Interviewer: A phenylalanine sits in a loop of our target, an HTH arsR-type domain-containing protein from Campylobacterales, and a nanobody is modelled against the surface around it.

The target is: MDEALACCRQEVDENTLVLAQKVLDKKGVWLQECSDGFALLGNKVRLDIVYLLLNFPRLCVCDFCDLLKMSAPAVSQHLRKLKDGRLLFSKKEGVTVFYAVREEIKPKLANYLDIPYNKDESC

The starting binder is: QVQLVESGGGLVQAGGSLRLSCAVSGRISGFAHLGWFRQAPGKEREFVATILWNVGATLYADSVKGRFTISRDTAKNMVFLQMNSLKIEDTALYYCAVVKIYISGGRVTGIIADYWGQGTQVTVSS

Co-folded model of the target and the binder:
Amino acid sequence: MDEALACCRQEVDENTLVLAQKVLDKKGVWLQECSDGFALLGNKVRLDIVYLLLNFPRLCVCDFCDLLKMSAPAVSQHLRKLKDGRLLFSKKEGVTVFYAVREEIKPKLANYLDIPYNKDESC
Amino acid sequence: QVQLVESGGGLVQAGGSLRLSCAVSGRISGFAHLGWFRQAPGKEREFVATILWNVGATLYADSVKGRFTISRDTAKNMVFLQMNSLKIEDTALYYCAVVKIYISGGRVTGIIADYWGQGTQVTVSS
């Protein structure tokens, strides 16, 4: 099996390539948004933050510091990235700033993180 | 929308035990908190216990710690409250609920029910 055929083909099937390219063209914007979101969540700390906020409606910086055993500056940097990436929003109540997952993306995040097949807790 | 149907209430002597059940109709988010509240005559509803659906973490009111145990069966869509060492002051209408738990500064600052069942009566006699 070559492989691969080689990685090199002797002639191009233009109809097949056009079909495959249309798949990317039709989904290009969506795939870029997915890529950005995966990169943002490809960090354990940020994933933990989001997971906590799916279980609890909102938390403040000090709660994250206690739960993650991290300094406020370190936690705040991750919260900033998540907010800039439009996964979280913040709201000040009195002297406390709370963070929450934006409502419009909760179903998408829940689909990725609340799949019952995770009975053994590994992917 | 989720429907909650409680059962298992009844009359029991002080010191006795009773197990409440709550059947949940509809899809339950794994991130949902389910729990029990109770209302004694002439009093406000008060929190009893909650459980996170997938994670299984529990929270209890101080008045019931050590005596009551909340559990769930995710395959059957059921939530249970095992009540042991019952006291006369446990007499109340018990409600199953879907709730949100609010935390600030390492403390629970609110437990707010989104949906309630109709309740099941528990009466503890001397």

How do they meet?

Designer: Numbering each chain sequentially, that residue is target F56. The binder's CDR3 runs along its loop and reaches target D63 and F98, while CDR1 and CDR2 gather around target N55 and D114. All the structures and mutation effects here come from computation, with none measured by experiment.

Interviewer: Take S to N at position 104 in CDR3, where serine rests against target F98. Does that leave affinity intact?

Designer: Yes, predicted affinity is about the same. Asparagine also touches F98 and finds no new partner, so the starting design remains the current lead.

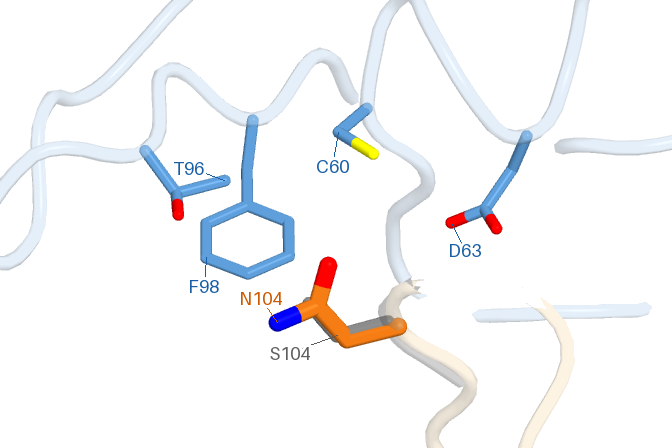
S to N at binder position 104, with the old side chain gray, the new one orange, and target C60, D63, T96 and F98 blue. Dashes in these pictures mark polar contacts in a single prediction; only those that persist from model to model count as bonds in the text.

Interviewer: In CDR1, F31 nestles among target Y51, L54, N55, A110, L113 and D114. If F to G at position 31 were the only difference, would binding remain the same?

Designer: No, it is predicted to decrease, and the variant cannot be placed reliably on the target. Removing the ring probably leaves a largely hydrophobic pocket empty.

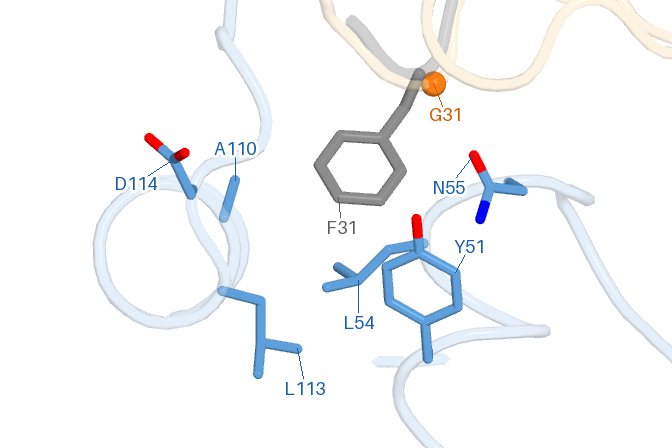
F to G at binder position 31, with target Y51, L54, A110 and L113.

Interviewer: I101 in CDR3 leans on target F56. Tighter or looser after I to M at position 101?

Designer: Neither, really, in the prediction. Methionine keeps the F56 contact, suggesting that either hydrophobic side chain can serve. Isoleucine stays.

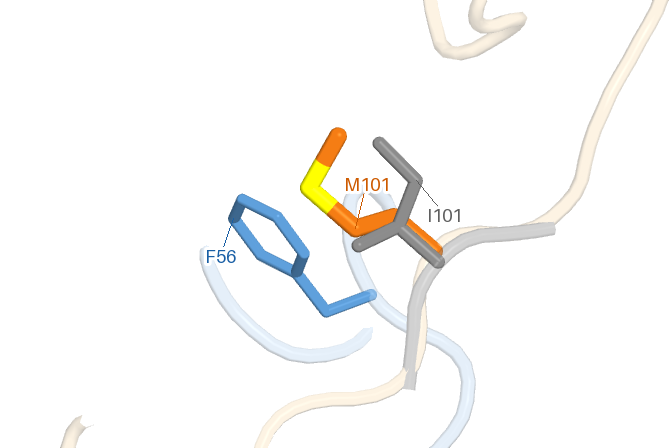
I to M at binder position 101, beside target F56.

Interviewer: Back to the ring lying between target Y51, L54 and L113. Does F to S at position 31 preserve affinity?

Designer: No, computed affinity drops, and no dependable binding arrangement emerges. A small, polar serine is presumably unable to cover the nonpolar surface that phenylalanine buries.

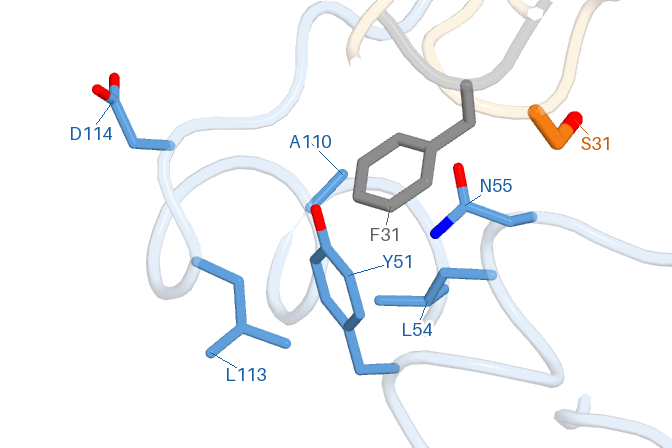
F to S at binder position 31, with target Y51, L54, A110 and L113.

Interviewer: The backbone of binder G105 hydrogen bonds to target D63. With only G to L at position 105, would binding stay the same?

Designer: Yes, it is expected to stay about level. The bond survives, as it needs no particular side chain, and leucine adds no steady contact. The current lead keeps glycine.

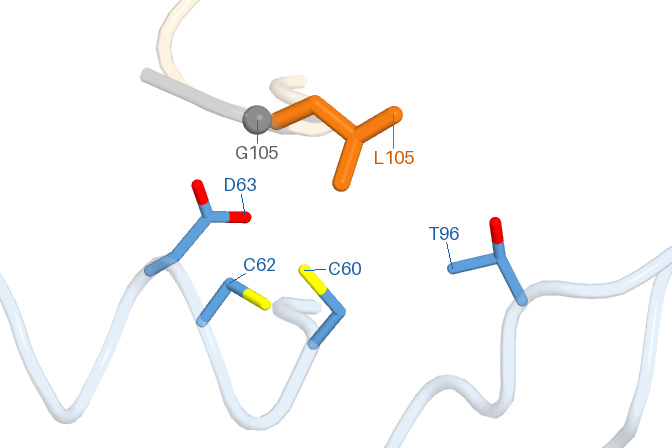
G to L at binder position 105, near target C60, C62, D63 and T96.

Interviewer: What about S to H at position 104, replacing the serine against target F98? Tighter or looser?

Designer: Tighter, by prediction. Histidine keeps F98 and also reaches target C60 and T96. Its flat ring seems to span the strand surface and the neighbouring loop in a way that neither serine nor asparagine does. This variant becomes the current lead.

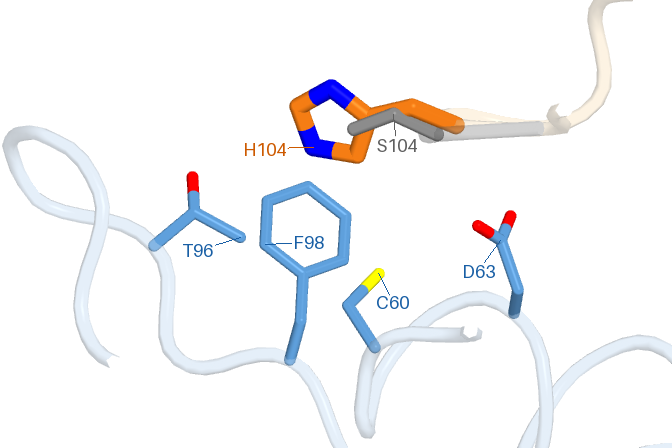
S to H at binder position 104, with target C60, D63, T96 and F98.

Interviewer: L34 in CDR1 has no lasting contact with the target. Does L to P at position 34 leave affinity unchanged?

Designer: No, predicted affinity actually increases. Proline makes no steady contact either, but binder H33 now lies against target N55 instead of F56, and binder L52 lets go of N55. Those changes don't clearly explain the gain. Proline restricts the backbone, so it may settle CDR1 into a helpful shape. It joins H104 in the current lead.

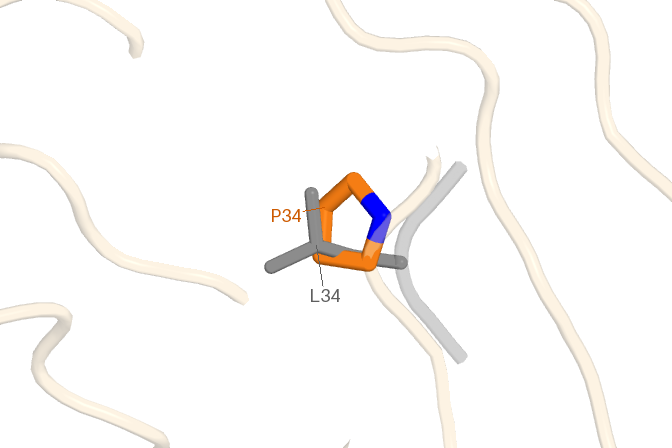
L to P at binder position 34, with no target residue close enough to draw.

Interviewer: Binder G106 also hydrogen bonds to target D63 through its backbone. If G to N at position 106 were the only change to the current lead, would binding hold steady?

Designer: No, modelled binding weakens. The D63 bond persists, but binder H104 loses touch with target C60. Adding a side chain may alter this stretch of CDR3 enough to displace the histidine.

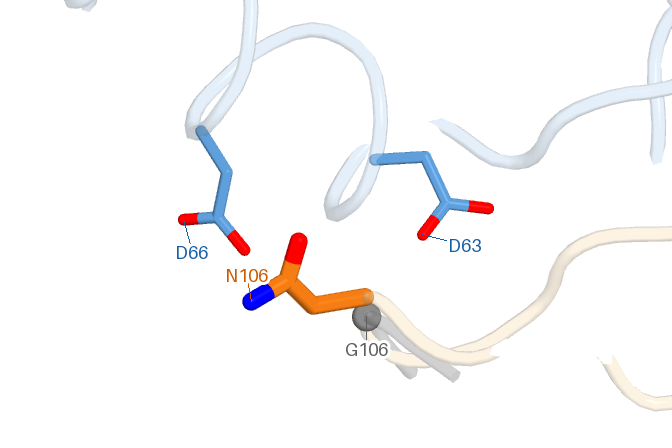
G to N at binder position 106, near target D63 and D66.

Interviewer: I103 in CDR3 sits against target F56 and L59. Tighter or looser after I to F at position 103?

Designer: Looser, the prediction says. The ring touches target L59 and D63 but misses F56, and binder G106 loses its hydrogen bond to D63. Phenylalanine is hydrophobic too, but appears too bulky to sit where isoleucine does.

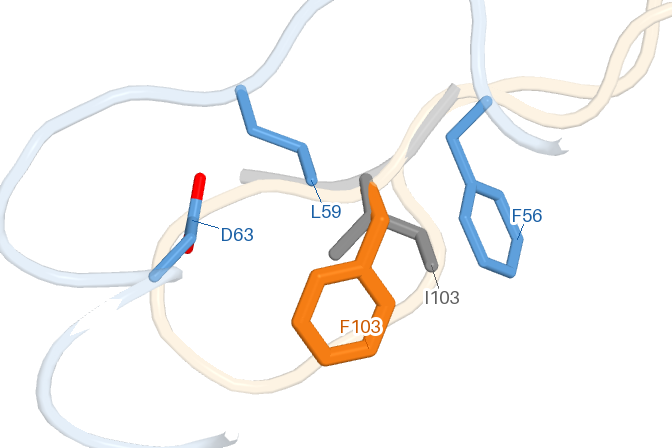
I to F at binder position 103, with target F56, L59 and D63.

Interviewer: F to E at position 31 puts an acid where the ring meets target Y51, L54 and L113. Is affinity left intact?

Designer: No, it is predicted to fall. The binder shifts, and its G30 loses a backbone hydrogen bond to target D114. The glutamate now touches target N55 and P57, bonds backbone to backbone with target L54, and forms a salt bridge with target K106, though close to the like charge of target E103. These polar contacts apparently cannot replace a buried aromatic ring, which fits the glycine and serine results.

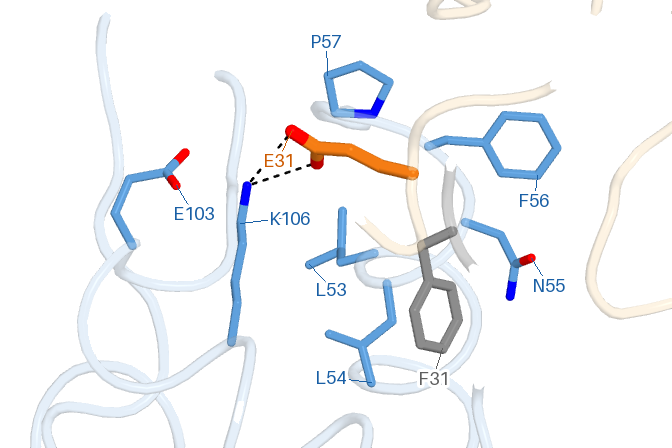
F to E at binder position 31, with target L54, N55, P57, E103 and K106.

Interviewer: V55 in CDR2 only grazes target Y51. With V to F at position 55 as the sole difference, would binding remain the same?

Designer: Yes, roughly, as computed. The ring makes fuller contact with Y51, yet that brings no clear benefit, and the contacts don't show why. Valine is retained.

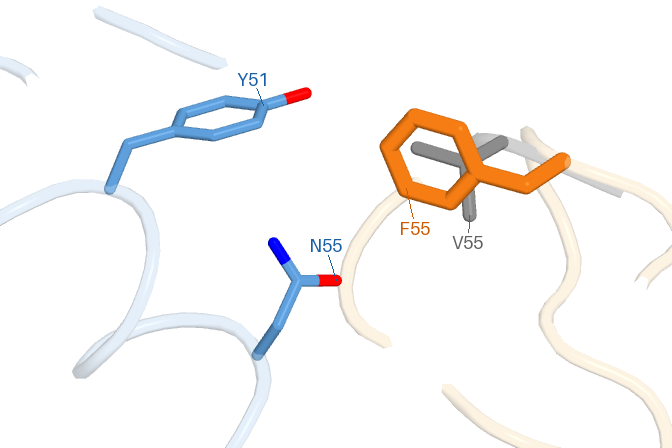
V to F at binder position 55, beside target Y51 and N55.

Interviewer: Now I to V at position 103, trimming the side chain that meets target F56 and L59. Tighter or looser?

Designer: Looser in the model, although valine still touches both. With one carbon fewer, it probably fills the space less snugly. Taken with the phenylalanine result, this suggests the position is sensitive to size in both directions.

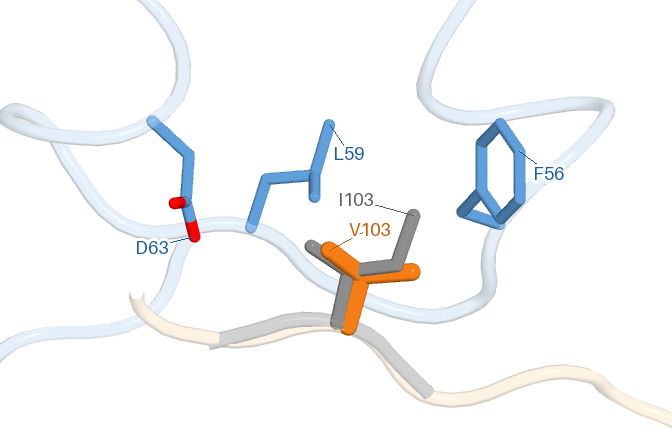
I to V at binder position 103, with target F56, L59 and D63.

Interviewer: Y102 in CDR3 lies along target P57 and R58. Does affinity survive Y to H at position 102 intact?

Designer: No, predicted affinity drops. Histidine holds on to P57 but loses R58. Tyrosine's longer aromatic side chain is likely better at covering the proline and arginine together.

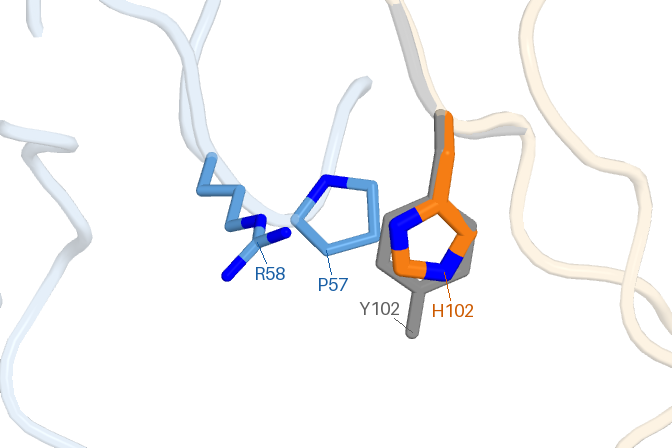
Y to H at binder position 102, with target P57 and R58.

Interviewer: Binder K100 also touches target P57. If K to R at position 100 were the only mutation, would binding be the same?

Designer: Yes, little change is predicted. Arginine rests on P57 as well, plausibly because both side chains offer a long stem for it. Lysine stays.

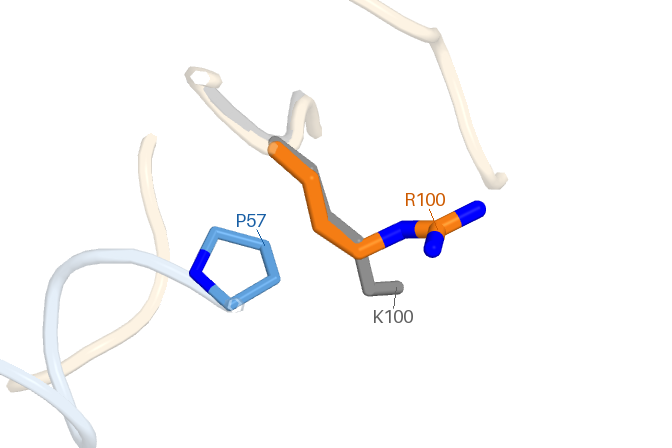
K to R at binder position 100, beside target P57.

Interviewer: Consider G to L at position 105 again, where the backbone bonds to target D63, now with H104 and P34 in the binder. Tighter or looser?

Designer: Neither, according to the prediction. The D63 bond is again preserved, so leucine seems tolerated here too, but it isn't carried forward.

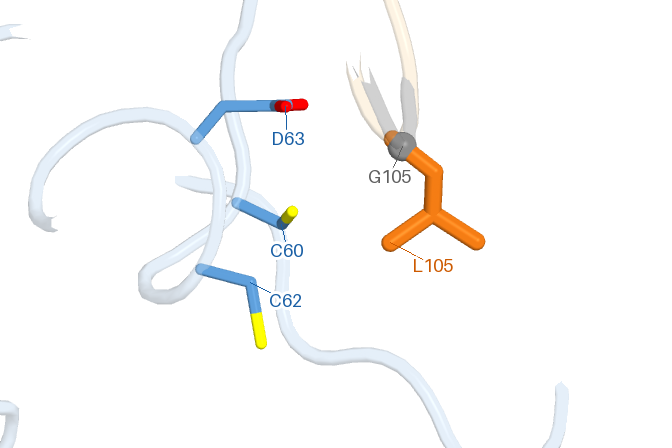
G to L at binder position 105, near target C60, C62 and D63.

Interviewer: Which design comes out best overall?

Designer: The one combining S to H at position 104 with L to P at position 34. It is predicted to bind far better than the start, with moderate confidence in the modelled interface.

Its sequence is: QVQLVESGGGLVQAGGSLRLSCAVSGRISGFAHPGWFRQAPGKEREFVATILWNVGATLYADSVKGRFTISRDTAKNMVFLQMNSLKIEDTALYYCAVVKIYIHGGRVTGIIADYWGQGTQVTVSS

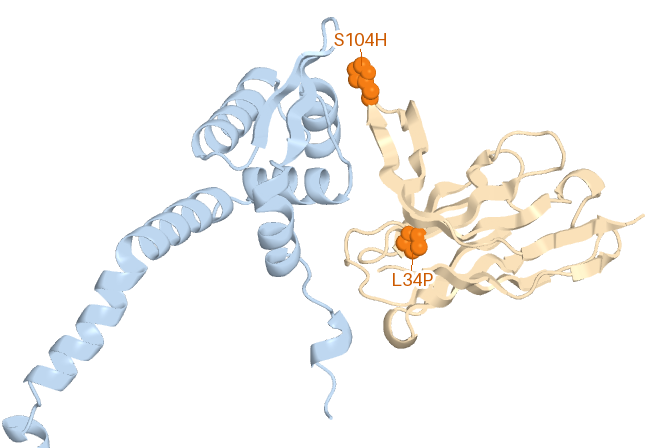
The whole final complex, with the target pale blue, the binder pale orange, and binder P34 and H104 as orange spheres.

Interviewer: So what does this target want from a binder?

Designer: The predictions favor phenylalanine at binder position 31, filling the pocket around target Y51, L54, A110 and L113. In CDR3 they favor tyrosine at 102 across target P57 and R58, isoleucine at 103 against target F56 and L59, and histidine at 104 over target C60, T96 and F98. Backbone shape seems to matter too, with proline preferred at binder position 34 and glycine at 106. Hydrogen bonds to target N55, D63 and D114 complete the modelled interface.

Binder positions 55, 100, 101 and 105 accept the alternatives tried, without a clear predicted gain. The changes to avoid, on these predictions, are a small or acidic residue at 31, a smaller ring at 102, a bulkier or shorter side chain at 103, and asparagine in place of glycine at 106.